# Tuning a helical minibinder against myoferlin

The patch of myoferlin covered by this binder is made of loops. One stretch carries several lysines, a phenylalanine and an aspartate, an asparagine lies nearby, and another loop offers a mix of acidic and greasy side chains. An 85-residue minibinder lays its first and third helices across this surface.

Myoferlin target sequence: GSSGSSGMLRVIVESASNIPKTKFGKPDPIVSVIFKDEKKKTKKVDNELNPVWNEILEFDLRGIPLDFSSSLGIIVKDFETIGQNKLIGTATVALKDLTGDQSRSLPYKLISLLNEKGQDTGATIDLVIGYDPPSGPSSG

Starting binder sequence: NKVLRELRELKRNFAEEVRRTRKIIQARPSRAAERALRKLIRKVNREFRRFENSGKKDERRMDNLQYRVKQKIKEFRRELERALQ

Computed backbone of the complex, before any changes:
């Protein structure tokens, strides 16, 4: 939901496409979204190269509006029950088009996922990002 | 062609997994770990033979083979972890 006083950033993690197979077939993809120092995760989707999450992750802006340099970090990993999840790819999404004094929601389609060497994996991710600006000081 | 390439890759990747595991067991010997590894090899090779002997080899059947091998490796990793405690 929206917060009219402190502001809200709403990230709908819709889906990804063309995730490459691992050594032993299809991965179990899970998405982390990072805003500033806060990280939120989706649930995993089992055994899928074109996963659909349709999960909403919300970040309280604590009275600080988005600015021109604001961005999201996106990390997609293969879920492991034992050990660390393995990286599939990452993206950084600029939020400058959401800035302003009015609520906005924009689609971010076919965002390329890059491997740890910064190379295009061929996989993409689709998001919808909504922004409800703060309205005055918040005493959180 | 594509399915056959995937089968060759899957077999190569499994053989590599077995080699890595043998190095781990050599460093921390365990009879339970050896038994678990032999069991994994038998089960996965049985899956390979079933796939190779089937009359139809398409992407859906390759996906199922890969999934079953992945699940057997995951179960084995849990067994190995317990054996090496």
């Amino acid at each position: 939901g929206s917060s009219g006083s402190s502001g809200m950033l709403r990230v709908i993690v819709e889906s990804a496409s063309n995730i490459p197979k691992t050594k032993f077939g299809k991965p179990d993809p899970i998405v982390s979204v990072i805003f500033k120092d806060e990280k939120k995760k989706t649930k995993k989707v089992d055994n899928e190269l074109n996963p659909v999450w349709n999960e909403i992750l919300e970040f309280d802006l604590r009275g600080i509006p988005l600015d021109f340099s604001s961005s999201l970090g996106i990390i997609v990993k293969d879920f492991e029950t034992i050990g660390q999840n393995k990286l599939i790819g990452t993206a950084t999404v600029a939020l400058k088009d959401l800035t302003g004094d009015q609520s906005r929601s924009l689609p971010y389609k076919l965002i390329s996922l890059l491997n740890e060497k910064g190379q295009d994996t061929g996989a993409t991710i689709d998001l919808v990002i909504g922004y409800d600006p703060p309205s005055g000081p918040s005493s959180g | 062609n594509k399915v056959l390439r995937e089968l060759r890759e899957l077999k190569r990747n499994f053989a590599e997994e077995v080699r890595r595991t043998r190095k781990i067991i050599q460093a921390r010997p365990s009879r339970a770990a050896e038994r678990a590894l032999r069991k994994l090899i038998r089960k996965v090779n049985r899956e390979f033979r079933r796939f190779e002997n089937s009359g139809k080899k398409d992407e859906r059947r390759m996906d199922n083979l890969q999934y079953r091998v992945k699940q057997k490796i995951k179960e084995f990793r849990r067994e190995l972890e317990r054996a090496l405690q």

At the outset, helix 1 meets the target's Lys21, Lys23 and Phe24, while helix 3 runs from the target's Lys21 and Lys26 past Asp28 and Asn47 to Ile82. Each round makes substitutions in the baseline, the best binder so far, and is compared with it. Every structure here, and every gain, loss or tie, is a computed estimate rather than a measurement.

## Round 1: What does K72L + E81H do?

Result: The pair is predicted to improve binding, and it becomes the baseline.

On helix 3, the binder's His81 rests against the target's Ile82, as Glu81 did. Binder position 72 makes no lasting contact as either lysine or leucine. Removing a negative charge beside a hydrophobic side chain may help, but the contacts offer no clear explanation. The binder's Gln66 even stops packing against target Lys21.

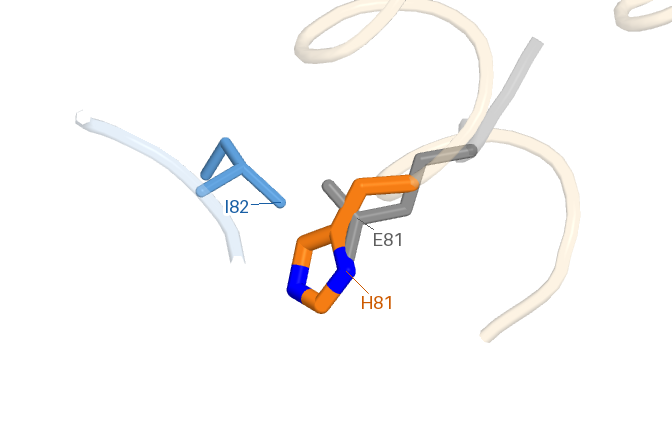
E81H beside the target's Ile82, with the old side chain in gray, the new one in orange and target residues in blue. These views use one predicted model apiece and draw its polar contacts as dashes; the discussion ignores those that don't recur across predictions.

## Round 2: How does N13Q + R77M fare?

Result: Computed binding goes down sharply, so the baseline stays.

The binder's Asn13, on helix 1, hydrogen-bonds to the backbone of target Lys23. The longer glutamine still lies against target Lys23 and Phe24 but loses that bond. On helix 3, Met77 gives up arginine's salt bridge to target Glu80 and only grazes Ile82. Either loss could matter, and a new salt bridge from binder Glu17 to target Lys23 does not compensate.

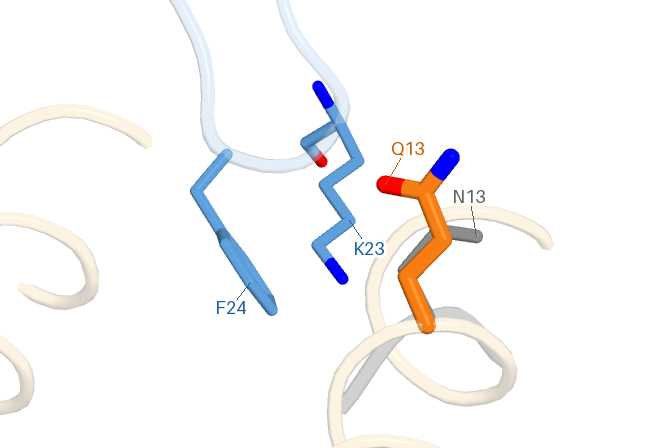
N13Q with the target's Lys23 and Phe24.

## Round 3: What comes of D63K + V69A?

Result: This variant scores far below the baseline and is set aside.

The binder's Asp63, on helix 3, forms salt bridges with target Lys21 and Lys26, while Val69 just brushes target Phe24. The variant cannot be placed reliably on the target, so its contacts are unknown. A likely problem is repulsion, since a lysine now occupies a site flanked by positive charges.

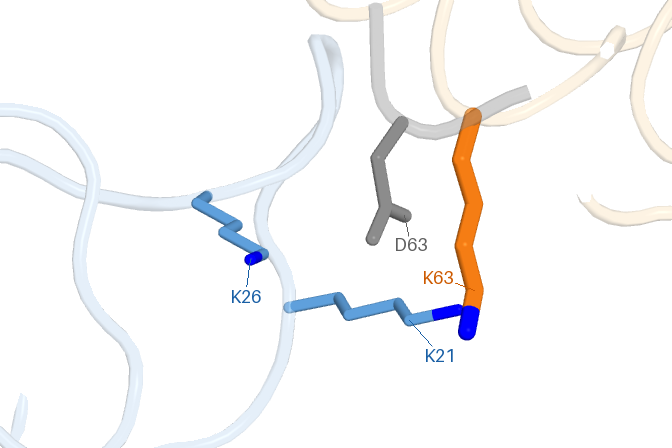
D63K with the target's Lys21 and Lys26.

## Round 4: And D63K + I73V?

Result: The design is predicted to bind much more weakly, and it is dropped.

This time the charge reversal accompanies a shortening of binder Ile73, which packs against target Phe24. Again no trustworthy bound structure emerges. D63K is common to both rounds and is the natural suspect, so little can be concluded about Val73 here.

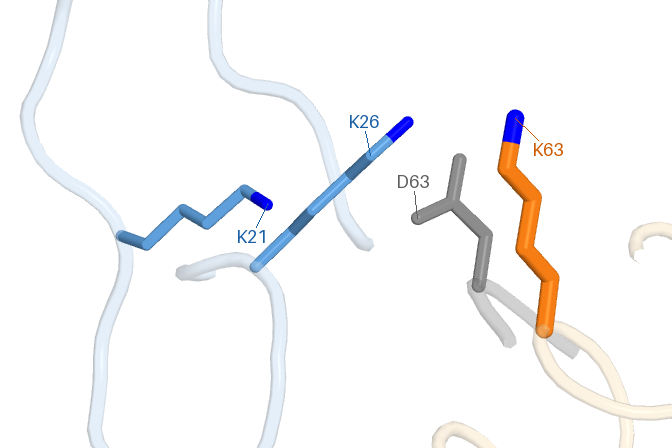
The D63K substitution near target Lys21 and Lys26.

## Round 5: What is the effect of N13Q + E16K?

Result: The combination is predicted to be very harmful, leaving the baseline unchanged.

The binder's Gln13 again keeps its packing but lacks the bond to target Lys23's backbone. One helical turn along, Glu16 lightly touches that lysine, whereas Lys16 has no stable contact. The binder's Arg77 also ends up near target Lys23. Both the missing bond and the crowding of positive charge may contribute.

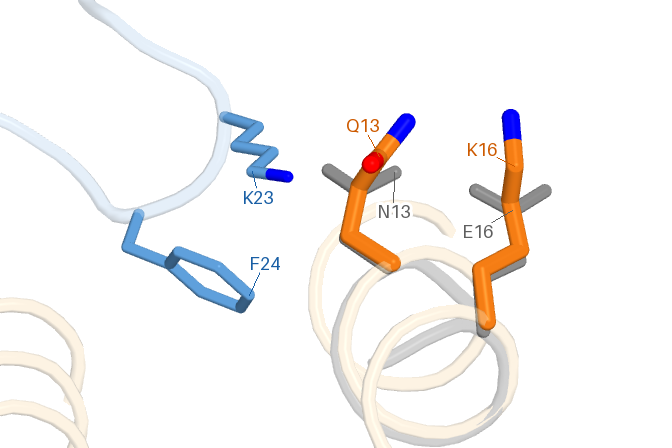
N13Q and E16K with the target's Lys23 and Phe24.

## Round 6: Where does E17D + R78S lead?

Result: It scores below the baseline and is not kept.

On helix 1, the binder's Asp17 packs against target Phe24, which Glu17 only skims. On helix 3, Arg78 leans on target Ile82, but the small Ser78 hardly reaches Thr81 or Ile82. Lost packing there is a plausible cost, and a carboxylate may be a poor partner for the aromatic ring.

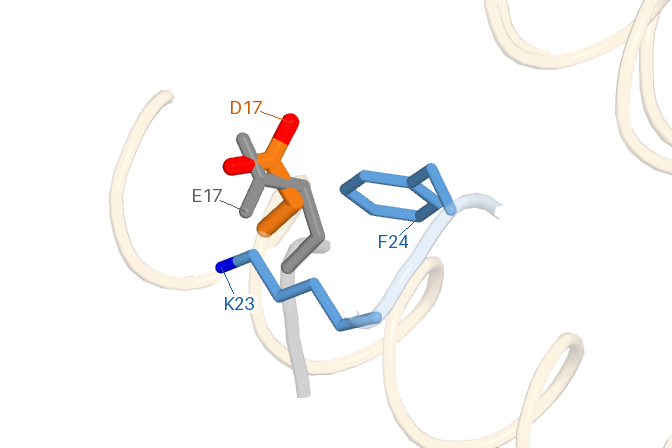
E17D with the target's Lys23 and Phe24.

## Round 7: What happens with A27R + R78I?

Result: Computed binding goes up, and both substitutions join the baseline.

The binder's Ile78 packs against target Thr81 as well as Ile82, extending the contact that arginine made. A branched hydrocarbon is a natural match for threonine's methyl group and another isoleucine. Binder position 27, on helix 1, stays out of regular contact before and after. That makes Ile78 the likelier contributor, though it is not tested alone.

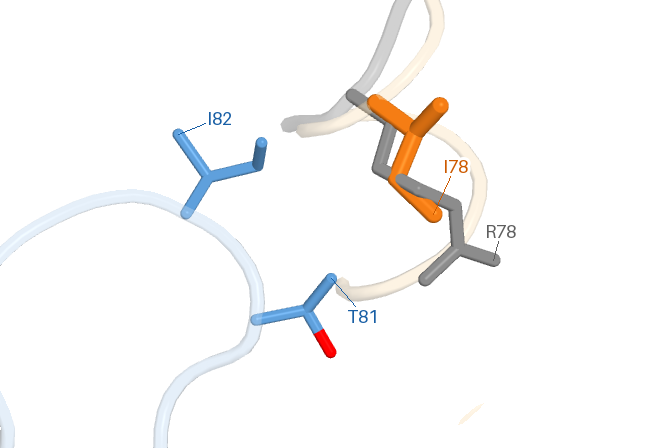
R78I with the target's Thr81 and Ile82.

## Round 8: How does L10S + N13L compare?

Result: These substitutions are predicted to impair binding severely, and neither is retained.

The binder's Leu10 sits against target Phe24 from helix 1, and serine loses that contact. Leu13 still packs on target Lys23 and Phe24, but its side chain cannot hydrogen-bond. The helix thus gives up both nonpolar cover for the ring and a polar anchor, which probably explains the drop.

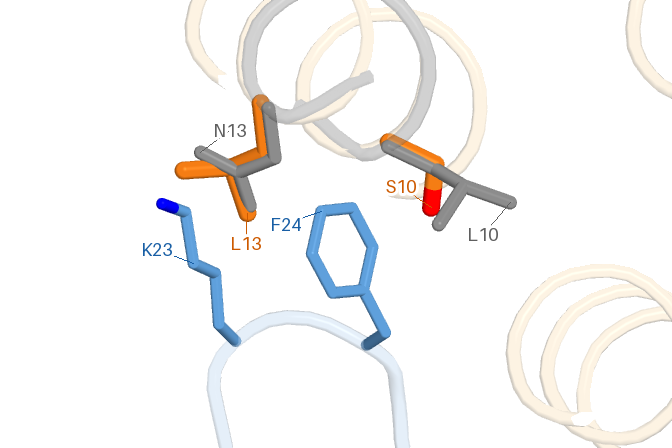
L10S and N13L with the target's Lys23 and Phe24.

## Round 9: What about F14L + Y67S + I78S?

Result: The triple variant scores well below the baseline, which stands.

Binder position 14 is at the fringe of target Phe24 with either residue. Ser67 replaces tyrosine's packing against target Asn47 with a hydrogen bond. Ser78 loses the close fit to target Thr81 and Ile82, and the salt bridge from binder Arg77 to target Glu80 disappears. The two serines probably leave helix 3 with too little contact surface.

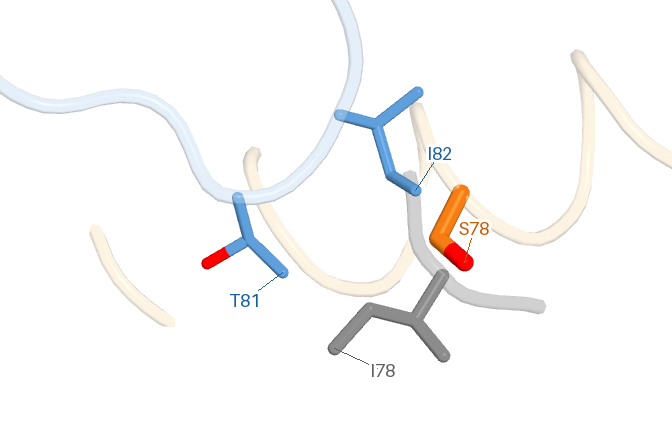
I78S with the target's Thr81 and Ile82.

## Round 10: What does L10Y + V69P bring?

Result: A steep fall in computed binding rules this pair out.

The binder's Leu10 and Val69 both border target Phe24, and with them replaced the binding mode is too uncertain to read. Tyrosine may be too bulky for leucine's place. Proline lacks the backbone NH that a helix needs and could distort helix 3.

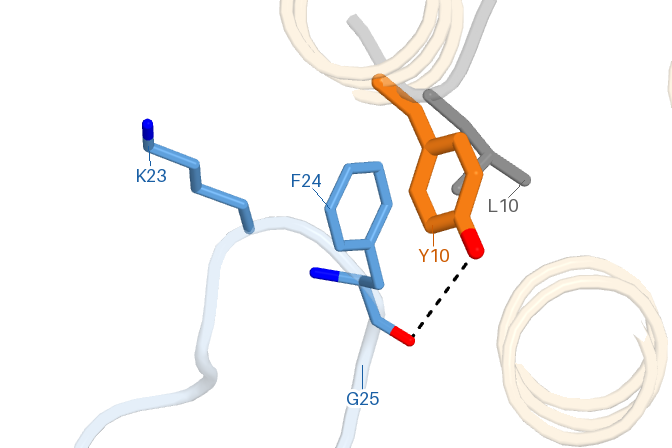
L10Y with the target's Lys23, Phe24 and Gly25.

## Round 11: How does Y67K + K70R turn out?

Result: Much weaker binding is predicted, so the baseline holds.

The binder's Lys70 hydrogen-bonds to target Asn47 and the backbone of Lys26, and forms a salt bridge with Asp28. Arginine keeps the latter two interactions and adds packing on target Phe24 and Pro27, plus a salt bridge to target Asp78. However, its bond to Asn47 is missing, and binder Asp63 loses target Lys21. Binder Lys67 packs against Asn47 as tyrosine did. The added contacts apparently cannot offset the disturbed polar network or the extra positive charge.

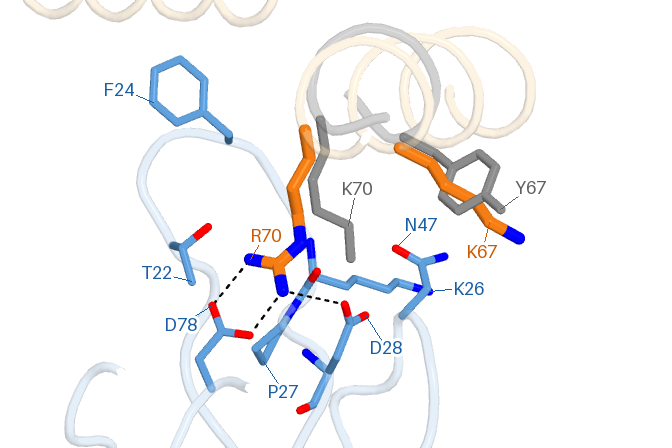
Y67K and K70R among target residues including Phe24, Lys26, Pro27, Asp28, Asn47 and Asp78.

## Round 12: What follows from N64D + Q71M + I73V?

Result: This design is predicted to bind more tightly, and it takes over as the baseline.

All three substitutions lie on helix 3, where positions 64 and 71 make no persistent target contact before or after. Val73 still packs against target Phe24, now joined by binder Val69 and Lys70, and binder Asp63 packs against target Lys26. The smaller valine may let the helix settle closer, although the credit cannot be divided. Its presence here also strengthens the case against D63K in round 4.

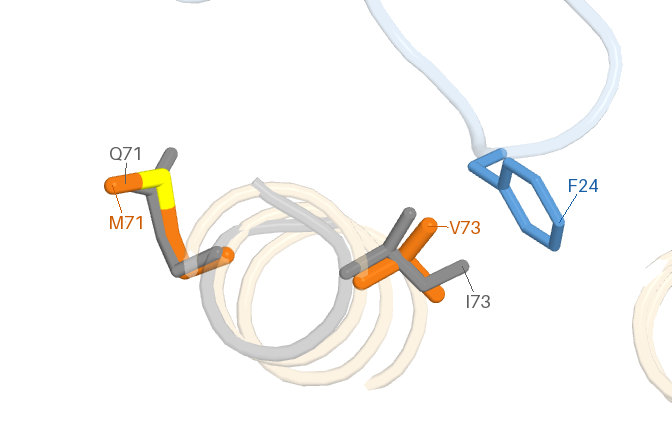
I73V and Q71M with the target's Phe24.

## Round 13: What is the outcome of Q66N + V69L + K70S?

Result: Computed binding drops a long way, and the variant is discarded.

No dependable model of the complex is obtained. In the baseline, binder Gln66 hydrogen-bonds to target Lys21 and packs against it and Gly25, so the shorter asparagine may fall short. Leu69 could crowd target Phe24. Ser70 has neither the charge nor the length to replace lysine's links to target Lys26, Asp28 and Asn47.

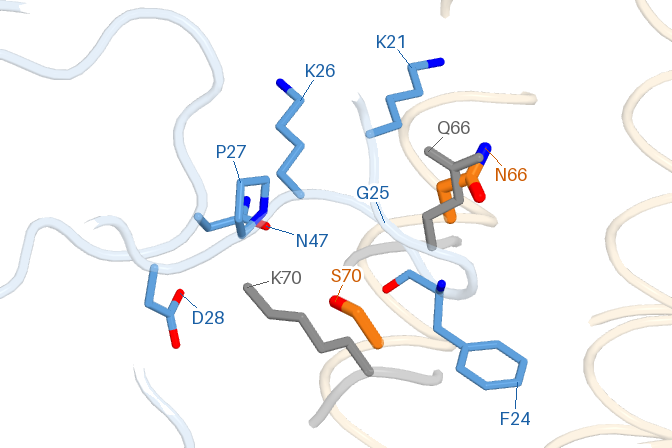
Q66N and K70S among target residues including Lys21, Phe24, Gly25, Lys26, Asp28 and Asn47.

## Round 14: Where does N13L + D63N land?

Result: It scores far below the baseline and goes no further.

The binder's Leu13 again packs without bonding to target Lys23's backbone. Asn63 resembles aspartate in shape but is neutral, and the salt bridges to target Lys21 and Lys26 give way to a glancing touch on Lys21. Binder Gln66 also loses its hold on target Lys21 and Gly25. Together with the D63K rounds, this suggests that position 63 needs its negative charge.

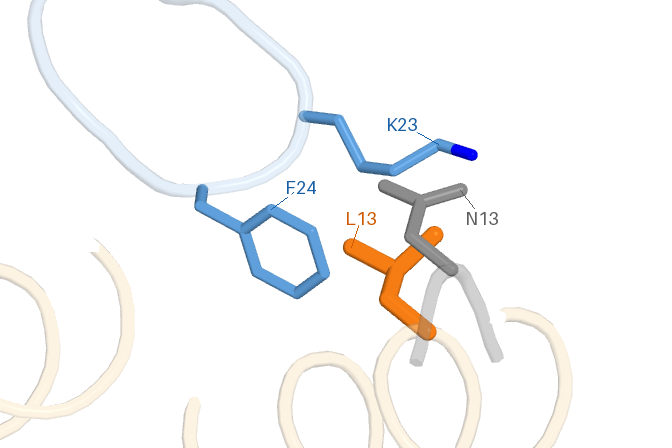
N13L with the target's Lys23 and Phe24.

## Round 15: What does F14L + I78K change?

Result: The pair is predicted to be harmful, and the baseline is kept.

The binder's Leu14 remains marginal to target Phe24, while Lys78 still packs against target Thr81 and Ile82. Elsewhere, binder Asp63 stops packing on target Lys26, Val69 stops packing on Phe24, and binder Lys74 loses a salt bridge to target Glu80. Position 78 may prefer a nonpolar residue to a long charged one, but F14L could also be shifting the helices.

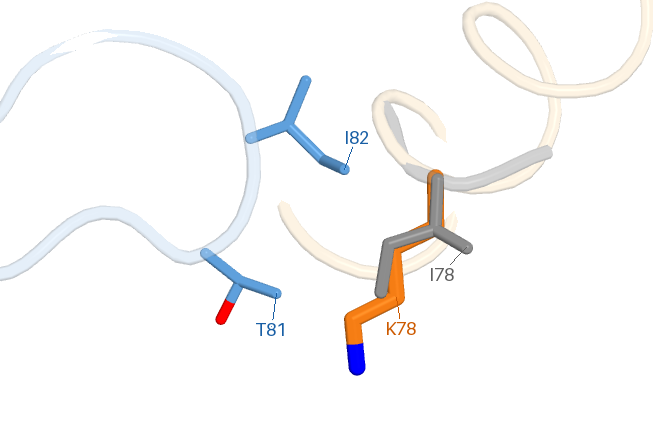
I78K with the target's Thr81 and Ile82.

## Round 16: How does N13V + E17L perform?

Result: Predicted binding is greatly impaired, so nothing carries forward.

The binder's Val13 touches target Lys23 and Phe24 but cannot make asparagine's hydrogen bond. Leu17, despite being greasy, gets no more purchase on Phe24 than glutamate. Helix 3 loses packing against target Lys21 and Lys26, along with the salt bridge from binder Lys74 to target Glu80. Nonpolar contact at position 13 again appears to be no substitute for the bond.

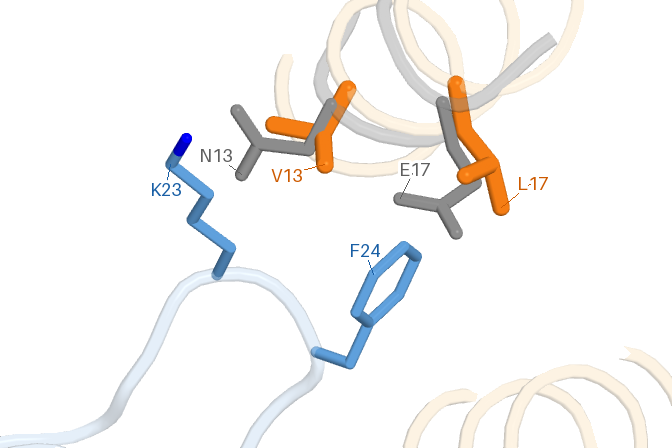
N13V and E17L with the target's Lys23 and Phe24.

## Round 17: What do we get from N13E + K70R?

Result: This variant is predicted to bind far more weakly, and the baseline remains.

Its position on the target is unresolved, so any explanation is tentative. Both substitutions replace binder residues that bond to the target's backbone, at Lys23 and Lys26. Glutamate might seem suited to a lysine-rich loop, but it is longer than asparagine and cannot donate a hydrogen bond when charged. Arg70 may disturb the polar network, as suspected in round 11.

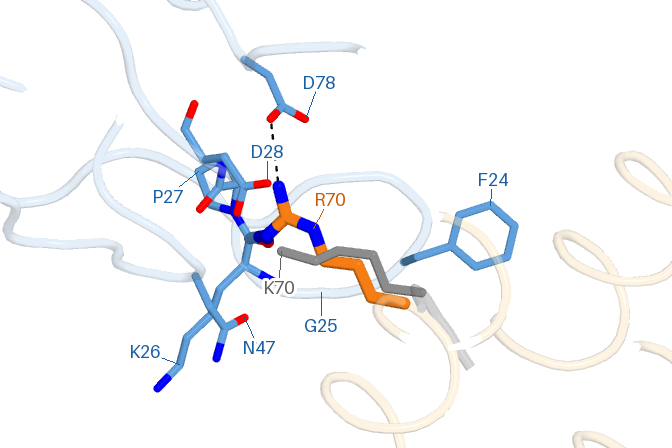
K70R among target residues including Phe24, Lys26, Pro27, Asp28, Asn47 and Asp78.

## What myoferlin wants from a binder

The best design comes from round 12 and carries A27R + N64D + Q71M + K72L + I73V + R78I + E81H. It scores far above the starting binder, and its interface is modelled with confidence.

Final binder sequence: NKVLRELRELKRNFAEEVRRTRKIIQRRPSRAAERALRKLIRKVNREFRRFENSGKKDERRMDDLQYRVKMLVKEFRIELHRALQ

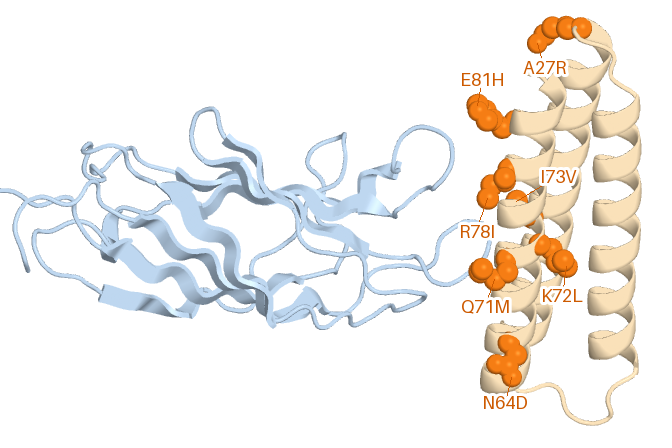
The final complex, with the target in pale blue, the binder in pale orange and side chains that differ from the start as orange spheres.

The predictions favor modestly sized nonpolar side chains around target Phe24, supplied by binder Leu10, Val69 and Val73. They also favor a hydrophobic residue such as binder Ile78 against target Thr81 and Ile82, with binder His81 alongside.

Around this packing, the preferred designs match the target's charges. Binder Asp63 pairs with target Lys21 and Lys26, and binder Glu6, Glu59 and Gln66 also engage Lys21. Binder Lys70 ties together target Asp28, Asn47 and the Lys26 backbone, with Tyr67 resting on Asn47. Binder Lys74 reaches target Asp28, Glu80 and the Phe79 backbone, and binder Arg77 also pairs with Glu80. On helix 1, Asn13 bonds to target Lys23's backbone, and every variant that replaces it scores far lower.

Since substitutions are always tested in combination, individual roles remain inferences. Still, the predictions argue against replacing binder Asn13 or Lys70, even with close relatives, and against neutralizing or reversing Asp63. They also disfavor serine at packing positions and proline within helix 3.